A binder for this site on a Streptomyces flavin reductase family protein has to cover nonpolar patches on strands and loops while also accommodating the arginines, aspartates and backbone polar groups around them. All structures and outcomes here are computed rather than measured, with each effect taken from comparing the scores of predicted interfaces.

Target: MTASDIAPVRARRTALADEDGLREVFATFATGVTVVAATDPSTGRPFGFTTSSFTSVALDPPLILLGVDHAHPVWARVRDRRYWSVNVLAERHTTADPPGDGLPAPDWSPSPHGAPVFDGALAWLECSLEAEHRMGGRLIVVARVGHLDTHAPGRPLVRFRDRRGTFTT

Starting design, an 84-residue helical minibinder: MSDKEIFFQRLAALYRQYLALREAGEATDEARRRILETAMEIYDEYGPDDPESQMAFFYFADLVGNDGFPAAAAPDEMEWLLRQ

Here is the predicted structure of the unmutated complex.
């Protein structure tokens, strides 16, 4: 038996926060995935970005939170629209495994105030900006929810350990 | 070459540029902003109506715009793009 046949027991560690350590910790926290999007008034097409930095804040008033980079030009373009959407993605929205029928291909339709609602999303929220707070290189975005729906059945798109997949019980 | 193929090739080139900057420790706020602004121009010019192109852009905008925050990037989507 060589030393390589007996793996050393990893010592418990406490470390000061650094970027790599934080990214490792955050990777263990499974999240959903959302699309934050608005309709471009010049083309009539949706524009936006995915994010997992979404959470609830309050039911009354109806508030959600996003975390975005402070210099994110796509967010800047989205927030300049009065109304924009958050779409909770399903496993059908992944690009990670496109065999067979190709990528899951959501068409979209307008919310009551014209924000893009993507087909096959589990739920959507029509949002307007409530507040922005800059915290170093990040923005904490608080949005007020107007219209909403639970949209389609399905399993969530889940991000865990830098992978995308779905939830099973 | 179709508009969709041009879009994907242009987006993949920008993603490779981002990765090179990231590896060199040079993916500054300004460098990422320029890459995303170029990607937004390409998106607007080729105006993809198809969901695959839209979703590829949405993932690209997250990855580059948030610099992989809060976790490491979701490379499967962009690895798929790079293979196109």
């Amino acid at each position: 038996m060589t030393a390589s046949d007996i793996a050393p027991v990893r010592a418990r560690r406490t470390a000061l926060a650094d970027e790599d350590g934080l990214r490792e910790v955050f990777a263990t926290f499974a999240t959903g995935v959302t699309v934050v999007a608005a309709t471009d008034p010049s083309t009539g097409r949706p524009f936006g970005f995915t994010t997992s930095s979404f959470t609830s804040v309050a039911l009354d008033p109806p508030l959600i939170l996003l975390g975005v980079d402070h210099a994110h030009p796509v967010w800047a373009r989205v927030r300049d629209r009065r109304y924009w959407s958050v779409n909770v993605l399903a496993e059908r929205h992944t690009t990670a495994d496109p065999p067979g029928d190709g990528l899951p291909a959501p068409d979209w339709s307008p919310s009551p105030h014209g924000a893009p609602v993507f087909d096959g999303a589990l739920a959507w929220l029509e949002c307007s900006l409530e507040a922005e707070h800059r915290m170093g290189g990040r923005l904490i975005v608080v949005a007020r929810v107007g219209h909403l729906d639970t949209h389609a059945p399905g399993r969530p798109l889940v991000r865990f350990r830098d992978r995308r997949g779905t939830f099973t019980t | 070459m179709s508009d969709k193929e041009i879009f994907f090739q242009r987006l993949a080139a920008l993603y490779r540029q981002y990765l090179a900057l990231r590896e060199a420790g040079e993916a500054t706020d300004e460098a990422r902003r320029r890459i995303l602004e170029t990607a937004m121009e390409i998106y607007d010019e080729y105006g993809p109506d198809d969901p695959e192109s839209q979703m590829a852009f949405f993932y690209f905008a997250d990855l580059v715009g948030n610099d992989g925050f809060p976790a490491a990037a979701a490379p499967d989507e962009m690895e798929w793009l790079l293979r196109q």

Substitutions are always in the binder, and each trial builds on and is compared with the incumbent, the best design so far.

Trial 1, G68Y, ranks level with the start and is not kept. This loop position retains its backbone hydrogen bond to target R23, and the tyrosine adds packing and a hydrogen bond with target R138. Binder D29 loses its bond to target H70, possibly offsetting the gain.

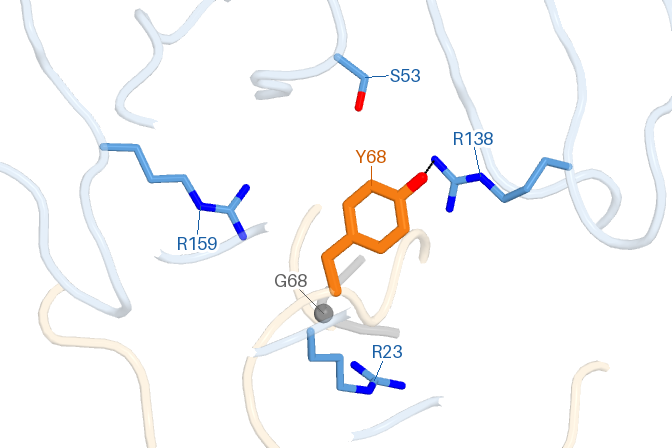
G68Y near target R23 and R138, with the old side chain gray, the new one orange and target residues blue. Only one of the repeated predictions is pictured each time, with dashes for its possible hydrogen bonds; a bond that most other predictions lack is treated as absent in the text.

Trial 2, E77N, leaves the ranking essentially unchanged and is dropped. Shortening this helix 4 residue removes its salt bridge to target R164 and most contact with target T95, suggesting that neither is essential.

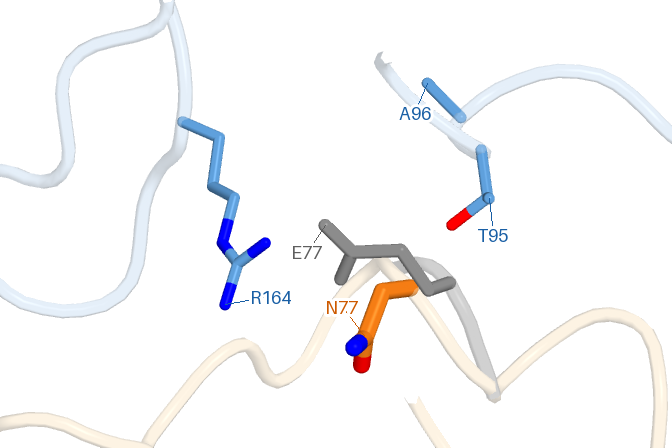
E77N beside target T95 and R164.

Trial 3, L36M, is superior by the score and becomes the incumbent. Both side chains reach from helix 2 to target P73. Flexible methionine may fit the proline ring better, but contacts elsewhere come and go, leaving the cause unclear.

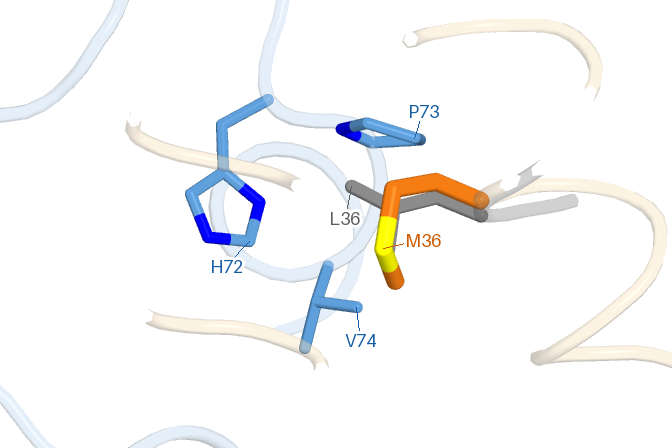
L36M with target H72, P73 and V74.

Trial 4, F58T, ranks lower. The helix 3 phenylalanine nestles among target V35, F47, G48, F49 and F118. Threonine keeps the backbone hydrogen bonding to target T50 but reaches only G48 and F49 of that patch, probably leaving nonpolar surface poorly covered.

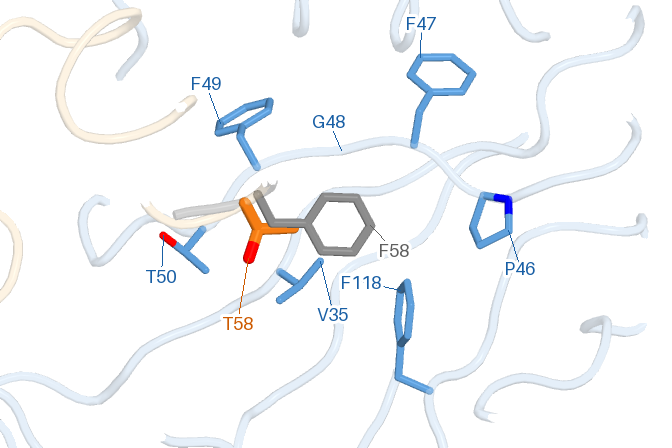
F58T among target V35, F47, F49 and F118.

Trial 5, F58H, is strongly disfavored by the calculation. Histidine preserves most of the ring's contacts but loses target F47. Burying polar ring nitrogens may be costly, although the contacts alone do not explain why it fares worse than threonine.

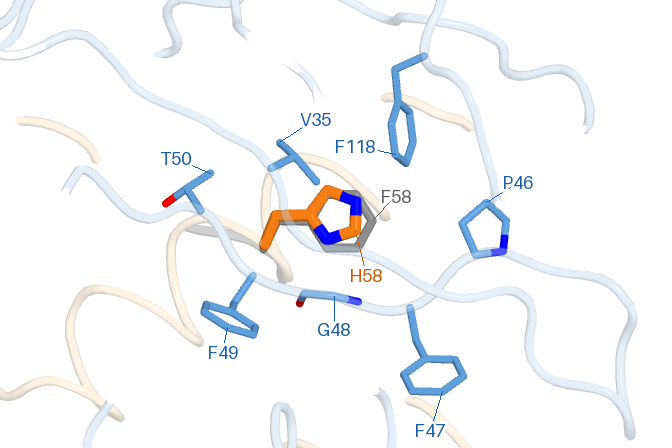
F58H among target V35, F47, F49 and F118.

Trial 6, G65N, is inferior by the score. This helix 3 glycine only grazes target D69 and H72. Asparagine hydrogen-bonds to that histidine, but the bonds from binder A61 to target H72 and binder N66 to target D69 disappear, which suggests crowding.

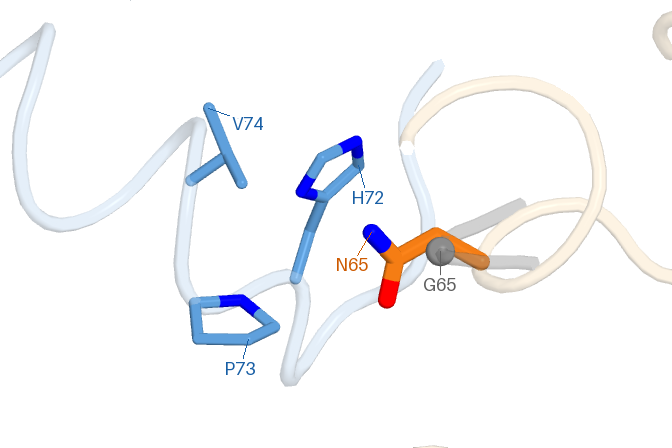
G65N next to target H72, P73 and V74.

Trial 7, Y43W, ranks below the incumbent. Either ring on helix 2 rests against target F47, but only tyrosine hydrogen-bonds to the backbone of target P46. Its hydroxyl apparently offers something that a larger ring cannot replace.

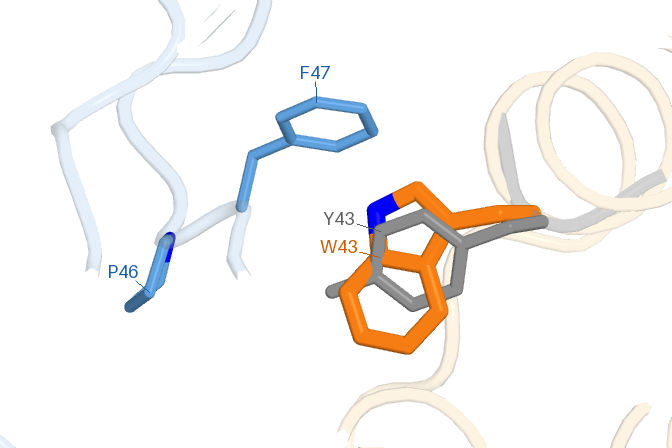
Y43W beside target P46 and F47.

Trial 8, D62L, ranks far lower. The helix 3 aspartate sits against target T50 and hydrogen-bonds to it, which a leucine side chain cannot do. That loss is a plausible cause, but the variant cannot be placed reliably on the target, so its contacts are unknown.

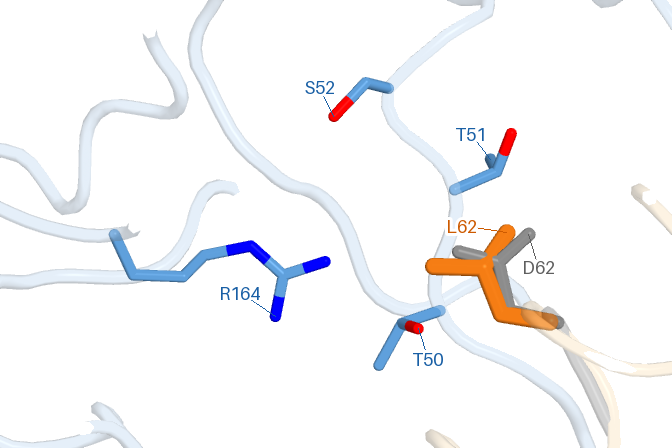
D62L overlaid on the earlier design's pose, near target T50 and R164.

Trial 9, Q54W, ties with the incumbent and is not kept. From helix 3, tryptophan maintains glutamine's contact with target P46 and also reaches target W108 and F118. The contacts do not reveal why this extra aromatic packing brings no advantage.

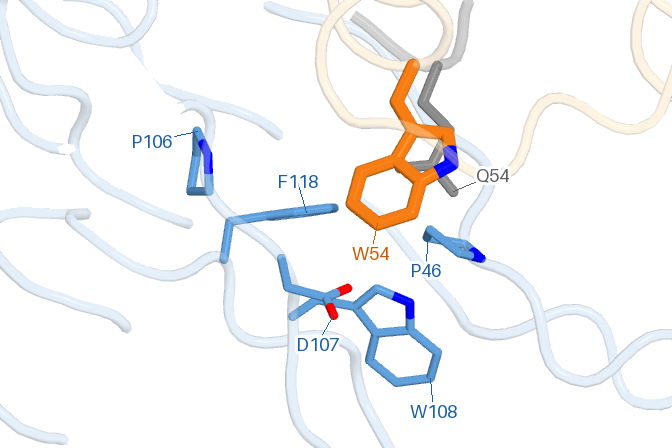
Q54W with target P46, W108 and F118.

Trial 10 combines M55L and N66T, and the calculation is indifferent, so neither is retained. On helix 3, residue 55 trades target P106 for H93, while threonine gives up asparagine's hydrogen bonds to target R138 and the D69 backbone. The substitutions may each be neutral, or they may cancel.

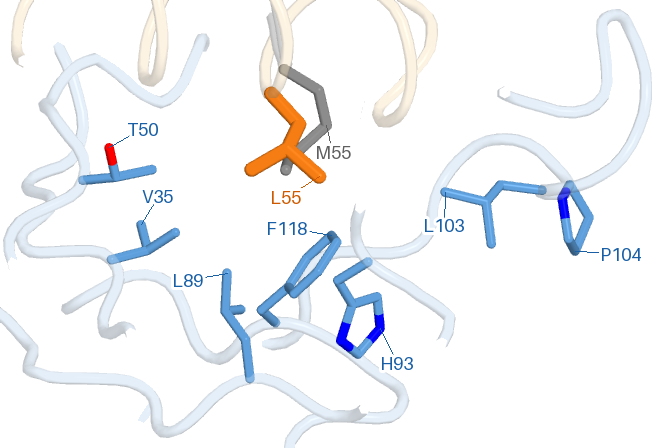
M55L near target L89, H93 and L103.

Trial 11, D44T with F58K, is far inferior by the score. No trustworthy arrangement of the complex emerges. Threonine on helix 2 cannot keep aspartate's salt bridge to target R77, and lysine would bring charge into the nonpolar patch around target V35 and F49. The earlier trials at binder F58 make lysine the likelier cause, but it is not isolated here.

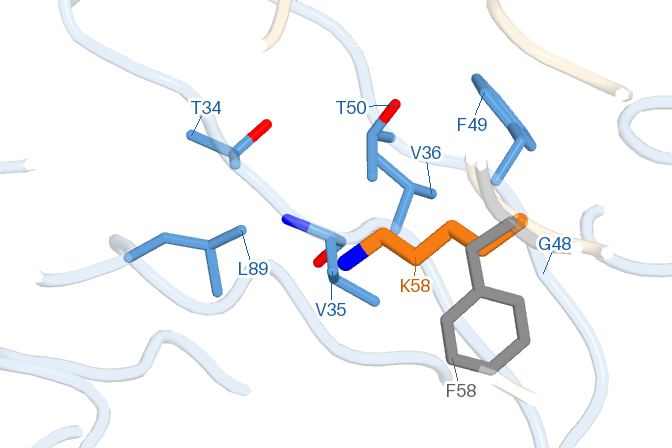
F58K overlaid on the earlier design's pose, near target V35, G48 and F49.

Trial 12, E77Q, is disfavored by the calculation. Glutamine exchanges the salt bridge to target R164 for hydrogen bonds to target T94 and T95. Since E77N removes the same bridge from the starting design without penalty, lost charge is an insufficient explanation, and the cause remains open.

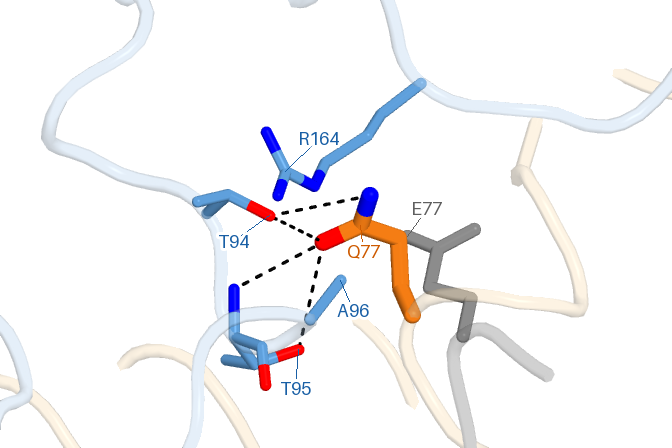
E77Q beside target T94, T95 and R164.

Trial 13 pairs D29N with F57S and ranks lower. Asparagine on helix 2 removes a negative charge near target D69 but loses the hydrogen bond to target H70. Serine on helix 3 gives up phenylalanine's contact with target V74. Either loss could be responsible.

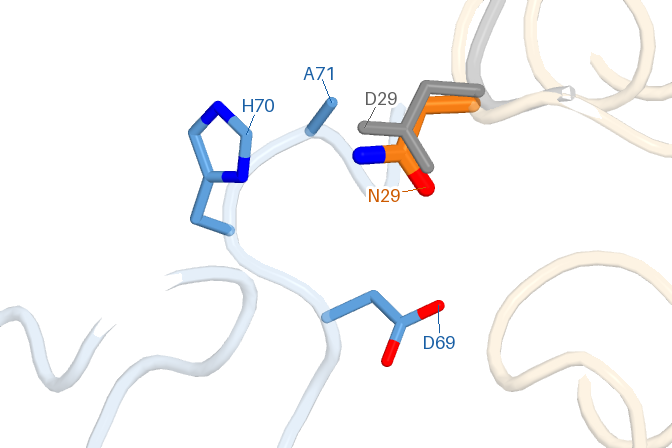
D29N near target D69, H70 and A71.

Trial 14, D29R with P48Q, ranks higher, and both substitutions join M36 in the incumbent. Arginine turns the likely repulsion from target D69 into a salt bridge, keeps a hydrogen bond to target H70 and adds one to the backbone of target G137. In the binder loop, glutamine preserves proline's contact with target R45 and hydrogen-bonds to target D40 and T43. Both look complementary, so the credit cannot be divided.

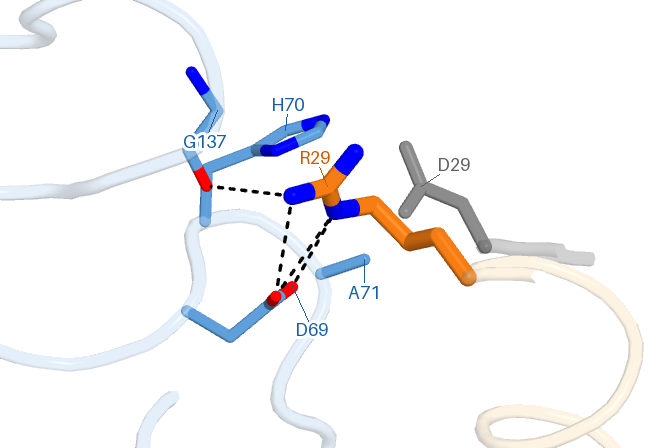
D29R with target D69, H70, A71 and G137.

Trial 15, Y59F, scores about the same, and the tyrosine stays. The helix 3 ring still lies against target T50 but loses its hydrogen bond to the backbone of target H93, so this hydroxyl appears dispensable.

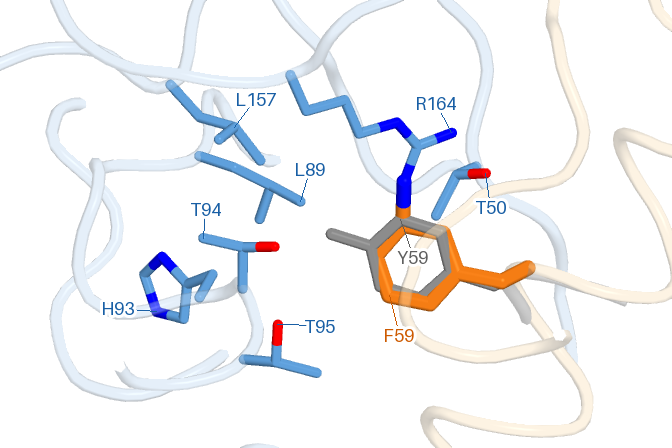
Y59F among target T50, H93 and R164.

Trial 16, P75N, makes no appreciable difference and is set aside. The loop proline touches target D162, whereas asparagine finds no lasting partner, suggesting that this contact contributes little.

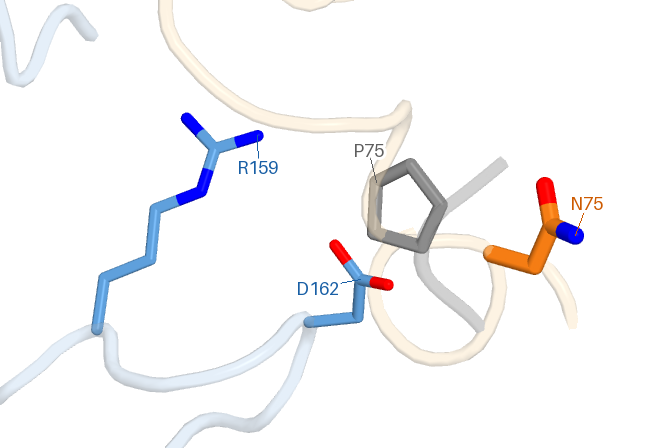
P75N near target R159 and D162.

Trial 17, A56L, is favored by the calculation and is carried forward. Alanine on helix 3 scarcely reaches target L103, while leucine settles against it. Closing this nonpolar gap is a likely reason, although contacts elsewhere also shift, with binder M40 regaining target R77.

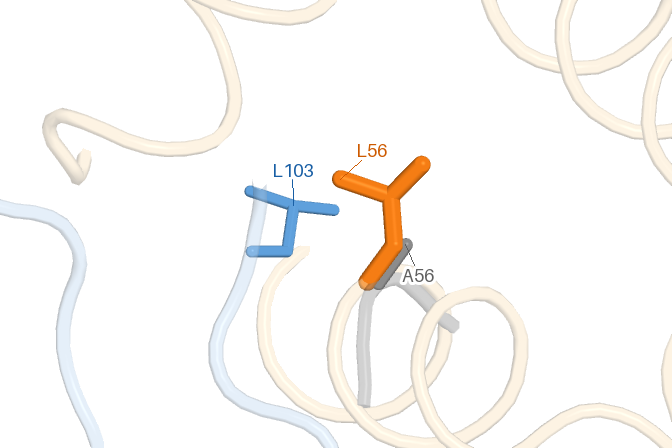
A56L beside target L103.

Trial 18, G65H, ranks far below the incumbent. Where glycine makes little contact, histidine presses against target D69, H72 and P73 and forms new hydrogen bonds. Binder A61 again loses its bond to target H72, and binder R29 loses packing with target H70 and A71. As with asparagine, added bulk seems to disturb the neighbors.

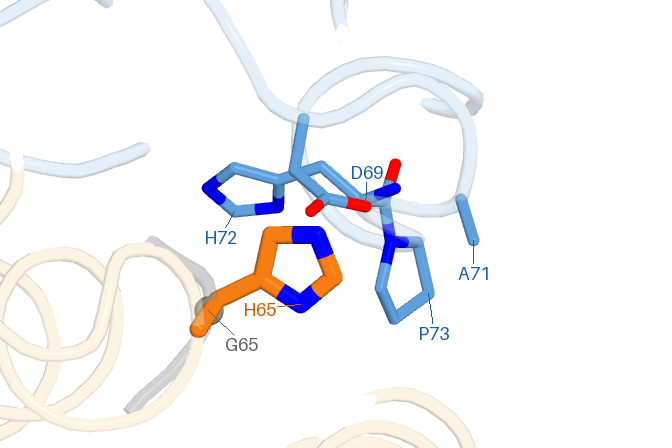
G65H among target D69, A71, H72 and P73.

The best design overall comes from trial 17. It carries D29R, L36M, P48Q and A56L, ranks far higher than the start, and has a confidently predicted interface.

Final design: MSDKEIFFQRLAALYRQYLALREAGEATREARRRIMETAMEIYDEYGQDDPESQMLFFYFADLVGNDGFPAAAAPDEMEWLLRQ

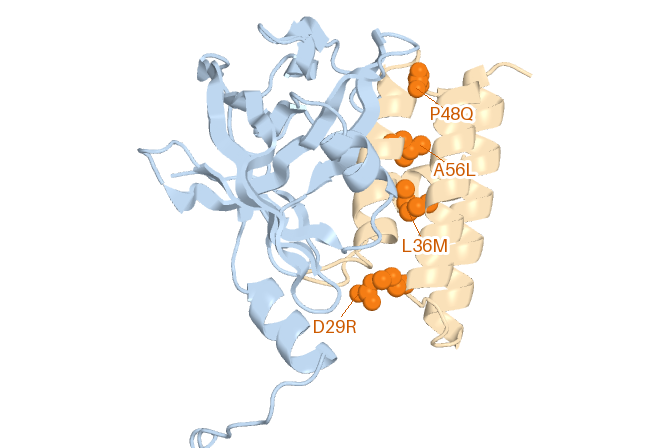
The final complex, with the target pale blue, the binder pale orange and side chains that differ from the start as orange spheres.

Against this target, the predictions favor an interface centered on helix 3. Binder position 58 is best served by phenylalanine over the nonpolar strand patch, 62 by aspartate bonded to target T50, 56 by a leucine that reaches target L103, and 65 by glycine, which leaves room beside target H72. On helix 2, they favor methionine at 36 against target P73 and tyrosine at 43 bonded to the backbone of target P46. Arginine at 29 and glutamine at 48 are favored as a pair, facing target D69 and D40 respectively.

Binder positions 54, 59, 68 and 75 tolerate the substitutions tried, while 77 accepts asparagine but fares worse with glutamine. The changes to avoid, by these predictions, are small or polar residues at 58, leucine at 62, tryptophan at 43 and added bulk at 65, even when that bulk brings new hydrogen bonds.